How does a small helical protein grip a surface where oily side chains lie among charged ones? That is the problem posed by this site on a STAS/SEC14 domain-containing protein from Alteromonadales. Its leucines, phenylalanine and methionine offer surface to bury, while its acidic groups pay a price for leaving water. Every structure here is modelled, so read each effect on binding as a prediction, not a measurement.

Target sequence: MKYKLSFATINLIKDNIIEVIVDAGVEISMEMAEEYEDFLAKLFDDDFAVLVNKINRYDYAFEAKLTIASHEKLKAIAVISYDDEATKKVDEMNKLRQLDGWNLKVFSGLNFGWQDGVDWLEQELLAG

Starting minibinder, 63 residues: GFTPEEEELIAYLKEIIKEVKRRSSKAKAKKVLRVLLRIPIYREMPPKHKKELLEILRKELAQ

Structure prediction before any mutation:
Amino acid sequence: MKYKLSFATINLIKDNIIEVIVDAGVEISMEMAEEYEDFLAKLFDDDFAVLVNKINRYDYAFEAKLTIASHEKLKAIAVISYDDEATKKVDEMNKLRQLDGWNLKVFSGLNFGWQDGVDWLEQELLAG
Amino acid sequence: GFTPEEEELIAYLKEIIKEVKRRSSKAKAKKVLRVLLRIPIYREMPPKHKKELLEILRKELAQ
Repeated sequence: MKYKLSFATINLIKDNIIEVIVDAGVEISMEMAEEYEDFLAKLFDDDFAVLVNKINRYDYAFEAKLTIASHEKLKAIAVISYDDEATKKVDEMNKLRQLDGWNLKVFSGLNFGWQDGVDWLEQELLAG
Repeated sequence: GFTPEEEELIAYLKEIIKEVKRRSSKAKAKKVLRVLLRIPIYREMPPKHKKELLEILRKELAQ
């Protein structure tokens, strides 16, 4: 199943796993982050995981970095990264959100990491 | 007094408030704070400590 938000496409990969693809050139605002979090709250009643596929370049407003991925039932985040700049930005955001204790792992989109990411998310959901 | 874990949360939230006020606005800082108070450390705090923490943050917002 595929869902469309104002700034992103959401693909339901498994019952409790989605892929998120943000549109190219977007700067995610706090309002967009709220749209995304409200969507997740309606879609999932139980533990879920997210695969963030960074195939398009996008960025976050500072306050959006602080509010996104705040859902209590979010158990794991797999990030599919295609270059070192994207990986560095993910690491910076993970540090900023350190007290949230994100279970986050980065996979390379250039080395078939998409499937490894999905597999890892399934493992994290079973463990938890 | 606050536990070390609670002190870390207070310092973190105060810095976040300062940065959001500097980069955006007081109104957005309040909104961000409401989201961040979902963190388990705060939710599990004794009611007396929650009240003290909220007063500290209210003062930080008002500055």

Each step makes one or more replacements in the binder and is compared with the best design so far. Only gains are carried forward.

Q: Binder V35, in helix 2, rests against target T67. What does V35E do?

A: It gives a predicted loss. No reliable pose emerges, but a carboxylate may be costly to bury where a small nonpolar group sat.

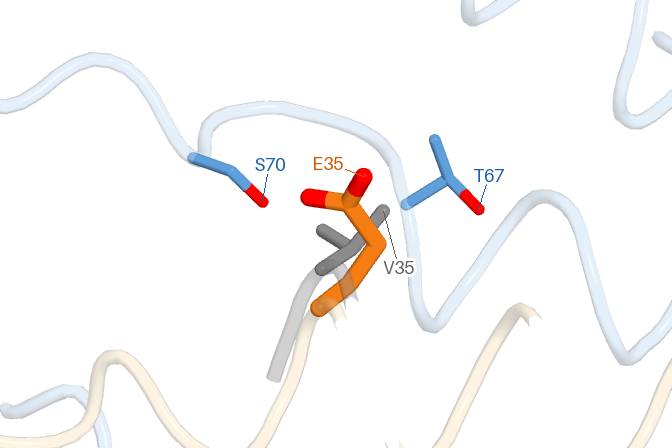
V35E near target T67 and S70, with the old side chain gray, the new one orange and target residues blue. Only one of the repeated predictions is pictured each time, with dashes for its possible hydrogen bonds; the text goes by what most predictions agree on, which may be fewer bonds.

Q: Binder R23, in helix 1, lies against target F62. How does R23F fare?

A: The modelled interaction gets weaker, and the new contacts are uncertain. A rigid ring may fit beside F62 less easily than arginine's flexible chain.

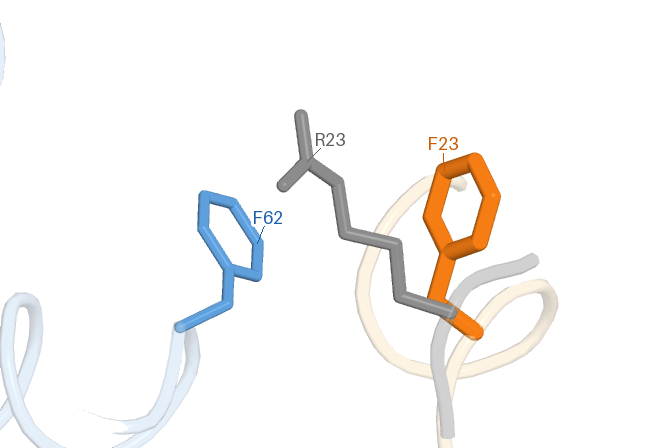
R23F beside target F62.

Q: In helix 1, E8 touches target L99, while E19 and R23 touch target F62. What follows from E8R+E19Y+R23M?

A: A large predicted loss follows, with no dependable placement of the binder. Changing both neighbours of F62 may spoil the fit, though no single replacement can be blamed.

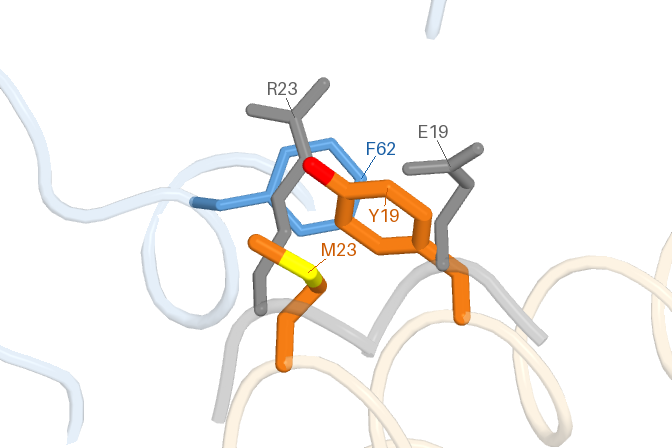
E19Y and R23M around target F62.

Q: Binder Y12 hydrogen-bonds to the backbone of target L96 and touches L99, and loop residue S24 hydrogen-bonds to target E63. What about Y12V+S24H?

A: The pair is predicted to diminish binding greatly, and the pose is unresolved. Valine lacks tyrosine's reach and hydroxyl, a plausible cause that cannot be separated from the effect of S24H.

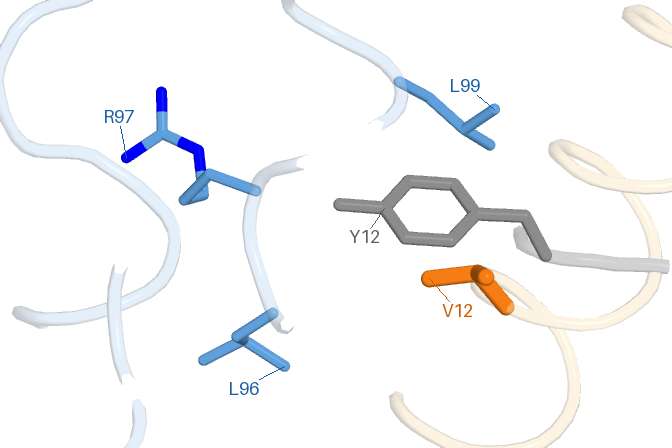
Y12V with target L96, R97 and L99.

Q: Binder E8 leans on target L99. What happens when E8K reverses its charge?

A: Predicted binding is about unchanged, so E8 stays. K8 finds no lasting partner, and the salt bridge from binder R43 to target E72 disappears, suggesting that neither original contact contributes much.

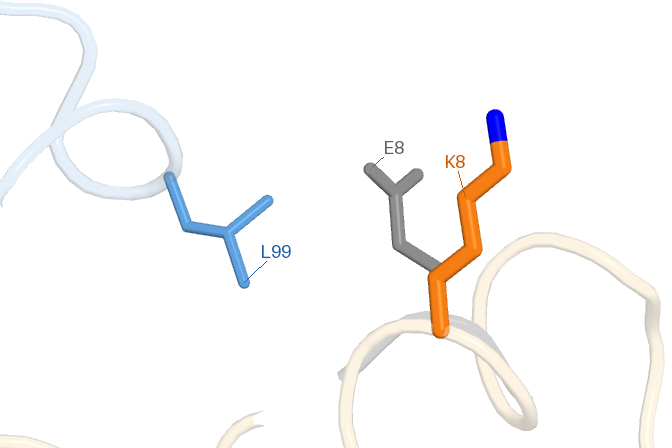
E8K near target L99.

Q: Binder E8 and Y12 meet target L99, Y12 also bonds to the target backbone, and loop residue S25 has no regular partner. What does E8K+Y12K+S25G do?

A: The modelled interaction weakens, leaving no trustworthy pose. Since E8K alone is neutral, suspicion falls on losing the tyrosine ring, loosening the loop with glycine, or both.

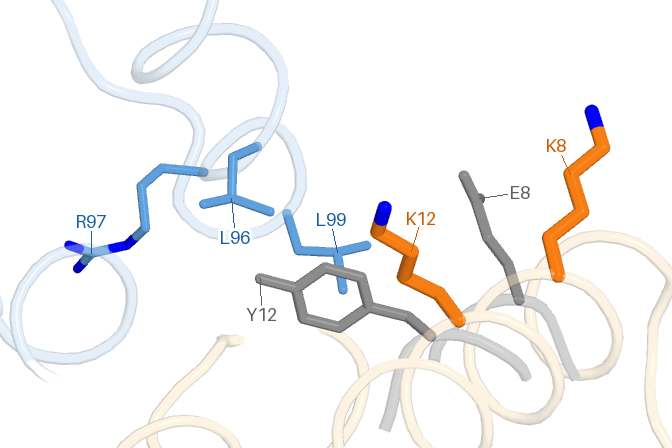
Y12K and E8K with target L96, R97 and L99.

Q: Binder E8 touches target L99, I16 sits against target L66, and L36 only grazes that same leucine. How does E8V+I16F+L36V fare?

A: It brings a predicted loss. The contacts cannot be read with confidence, but phenylalanine might crowd L66, or the valines might destabilize their helices.

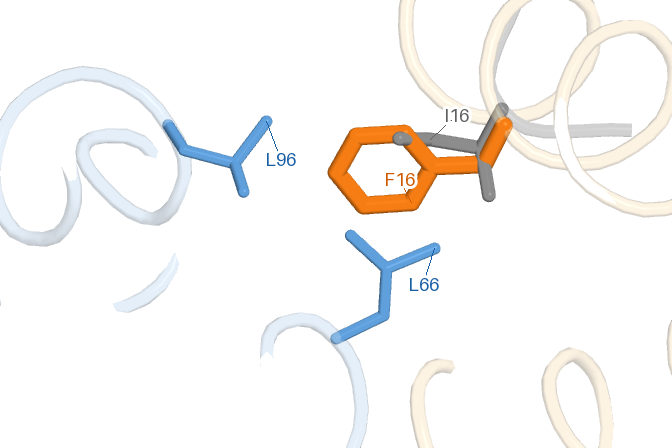
I16F near target L66 and L96.

Q: Neither I41 in binder helix 2 nor E52 in helix 3 keeps contact with the target. What comes of I41E+E52R?

A: This step is predicted to diminish binding, and the binder's placement becomes uncertain. Contacts do not explain it, although a charge replacing isoleucine could disturb the binder's own fold.

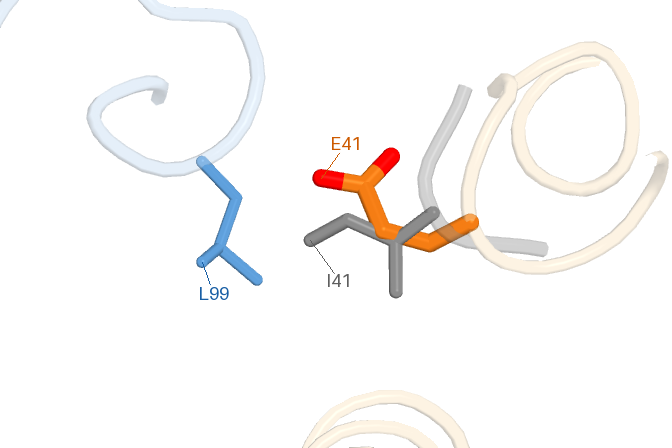
I41E with target L99.

Q: E8F puts an aromatic ring where glutamate touches target L99. What is the effect?

A: The modelled interaction holds about level, and the starting design remains the best so far. F8 also touches L99, so extra nonpolar surface here apparently adds little.

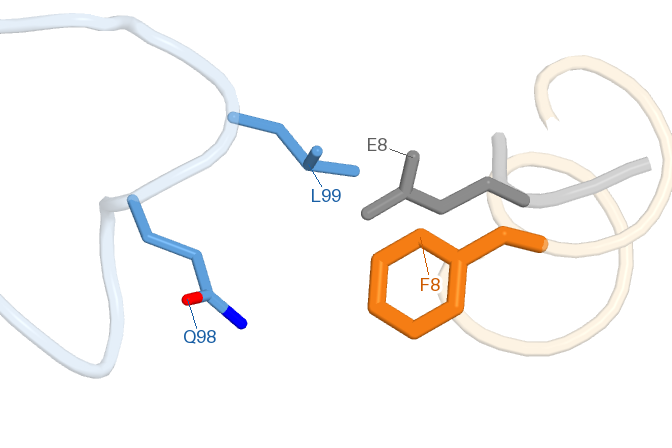
E8F beside target Q98 and L99.

Q: Binder E19 lies alongside target F62. What does E19V do?

A: The result is a predicted loss, without a clear pose. Valine is shorter and less suited to a helix than glutamate, and either difference could matter.

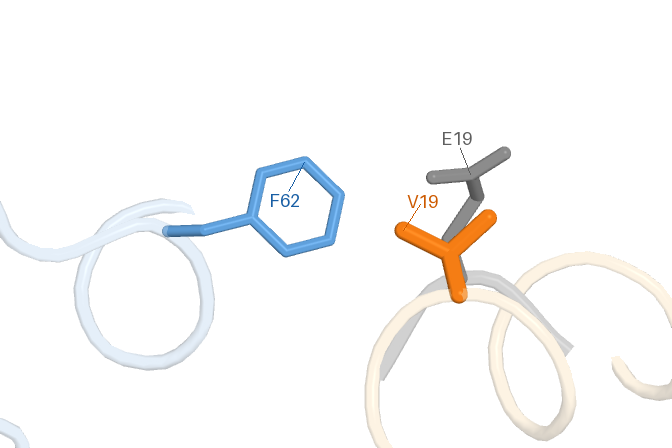
E19V beside target F62.

Q: Binder S24, in the loop after helix 1, hydrogen-bonds to target E63. How does S24L fare?

A: It is predicted to boost binding and is carried forward. L24 rests against E63, binder K28 and V32 stop packing against that residue, and binder P40 now meets target D100. Covering the glutamate's carbon chain may be worth more than a hydrogen bond for which water competes.

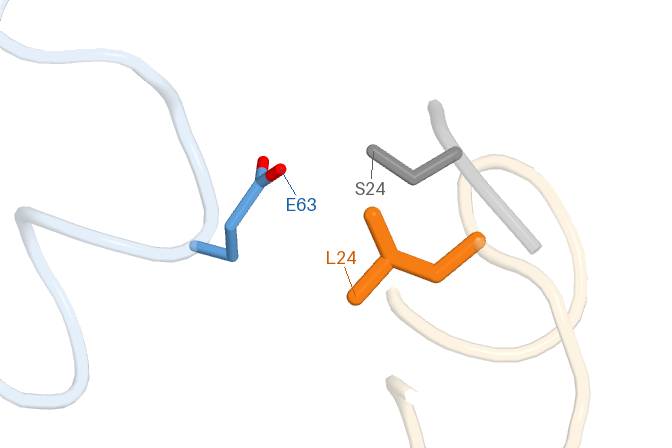
S24L beside target E63.

Q: Binder Y42, at the end of helix 2, has no persistent target contact. What follows from Y42N?

A: The modelled interaction gets weaker. N42 has no partner either, but contacts shift elsewhere. Binder K28 reaches target M30 and binder R38 bonds to the backbone of target S70, while P40 leaves target D100 and R43 loses its salt bridge to target E72. The tyrosine may help position helix 2 indirectly.

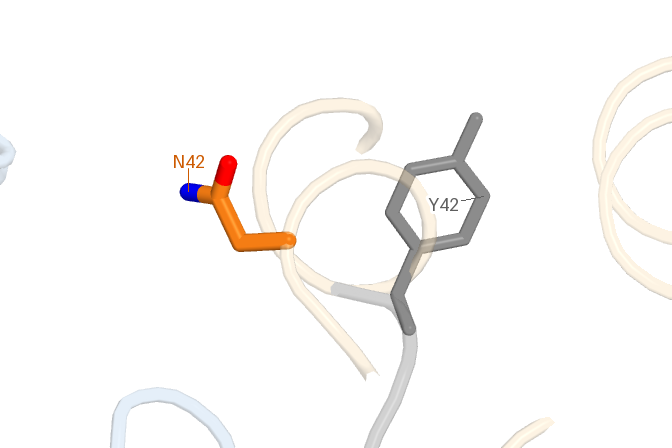
Y42N, with the old binder laid onto the new pose and no target residue near enough to draw.

Q: Binder P40, in helix 2, sits against target D100. What does P40V do?

A: It produces a predicted loss. V40 makes no stable contact, and binder R43 trades its bridge with target E72 for a hydrogen bond to the backbone of target L99. Binder E8 and E19 also leave target L99 and F62. Removing proline's constraint may reseat the binder in a way that this sequence cannot exploit.

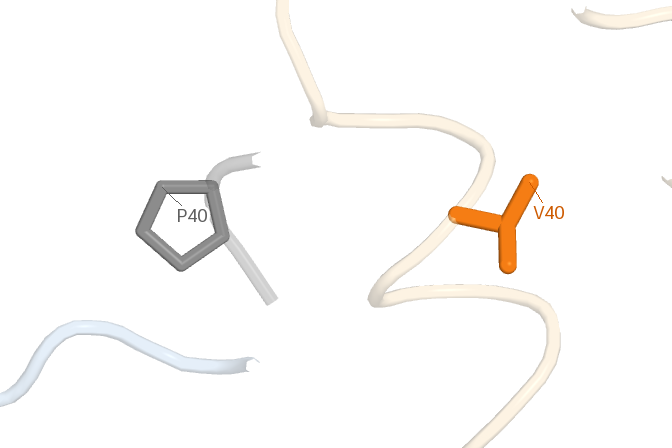
P40V, with the old binder superposed on the new pose and no target residue within drawing range.

Q: Binder R38, in helix 2, touches target S70. What about R38S?

A: Binding is predicted to diminish, even though S38 hydrogen-bonds to the backbone of S70. The bond may not repay the loss of arginine's long chain and its positive charge near an acidic surface.

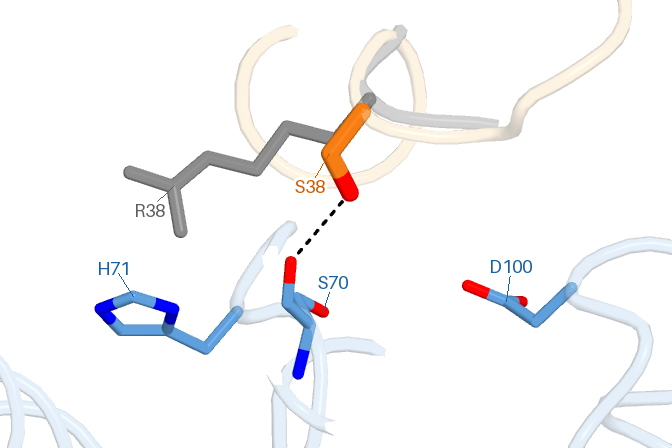
R38S with target S70, H71 and D100.

Q: Binder Y12 bonds to the backbone of target L96 and touches L99, L36 brushes target L66, and loop residue E44 has no fixed partner. How does Y12H+L36R+E44D fare?

A: The modelled interaction gets stronger, and all three replacements join S24L. R36 lies against target L66 and R97, hydrogen-bonds to the L66 backbone and to S70, and forms a salt bridge with D100. H12 keeps the L99 contact but lacks the backbone bond, and D44 stays unengaged. Arginine's polar network probably outweighs repulsion from nearby R97, though its share of the gain is not isolated.

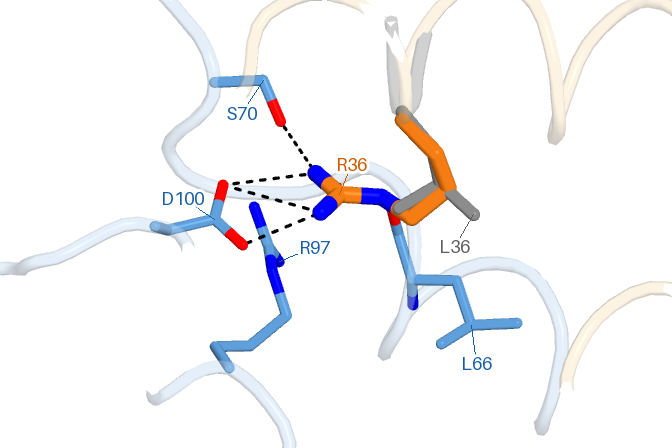
L36R among target L66, S70, R97 and D100.

Q: Binder G1, at the chain's start, has no regular target contact, and P40 rests on target D100. What does G1N+P40V do?

A: It yields a large predicted gain, and both replacements are kept. N1 remains unengaged, while V40 settles against target L99. Binder L9 reaches target Q98, and H12 moves from L99 to target L96, touching it and bonding to its backbone. Binder E8 and E19 give up L99 and F62. P40V alone gives a loss in the earlier design, so its value may depend on context, perhaps on R36 now anchoring helix 2. A contribution from G1N cannot be excluded.

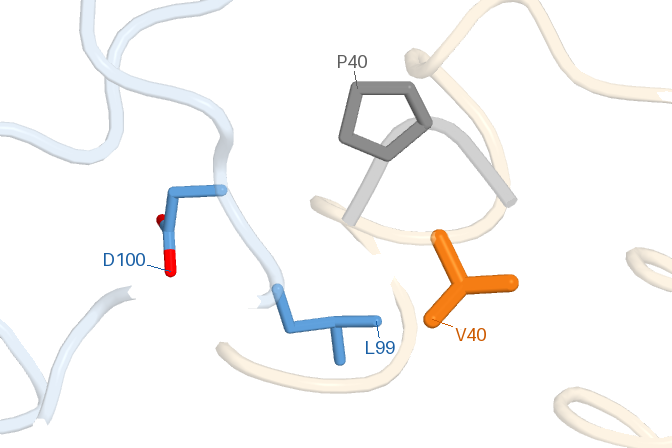
P40V with target L99 and D100.

Q: Binder H12 bonds to the backbone of target L96 and touches L96 and Q98, while I16 nestles against target L66 and L96. What comes of H12F+I16W?

A: The modelled interaction gets much weaker, and no credible pose remains. Phenylalanine's side chain cannot make histidine's hydrogen bond, and tryptophan may overfill the space by the leucines. Either could be responsible.

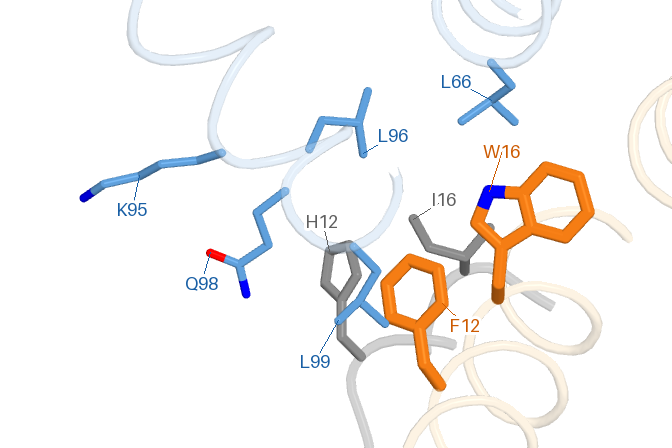
H12F and I16W with target L66, K95, L96, Q98 and L99.

The best design overall carries G1N+Y12H+S24L+L36R+P40V+E44D. It shows a large predicted gain over the start, and its interface is modelled with confidence.

Final sequence: NFTPEEEELIAHLKEIIKEVKRRLSKAKAKKVLRVRLRIVIYRDMPPKHKKELLEILRKELAQ

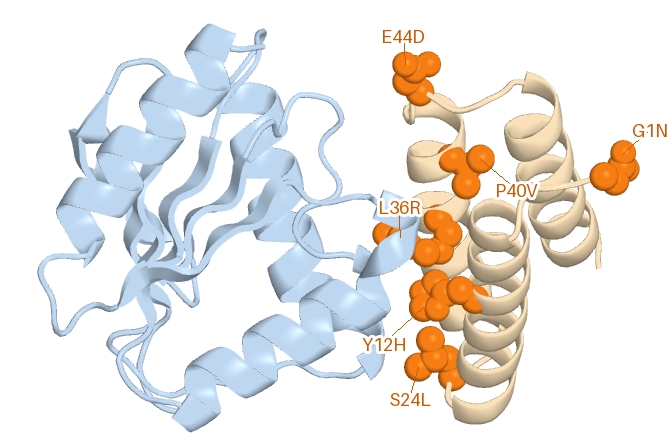
The final complex, with the target pale blue, the binder pale orange and side chains that differ from the start as orange spheres.

For this target, the predictions favor moderately sized nonpolar side chains over the oily patches. Binder I16 covers target L66 and L96, V20 and L24 meet target F62, and V32 spans target M30, E63 and L66. Binder V35 sits on target T67, while L9 and V40 meet target L99, although valine at 40 is favored only in company with the other kept replacements.

They also favor polar groups with specific partners. These include a hydrogen-bonding ring at binder position 12 for the backbone of target L96, and arginine at 36 for target D100, S70 and the L66 backbone. Binder K28 and K31 pair with target E63 and E34, though neither is tested by replacement. Position 8 tolerates quite different side chains.

The predictions disfavor glutamate at binder position 35, phenylalanine at 23, and the shorter side chains tried at 19, 38 and 42. Aromatic bulk at 16, glutamate at 41, and valine, lysine or phenylalanine at 12 also look best avoided, but the evidence against them comes only from combined replacements.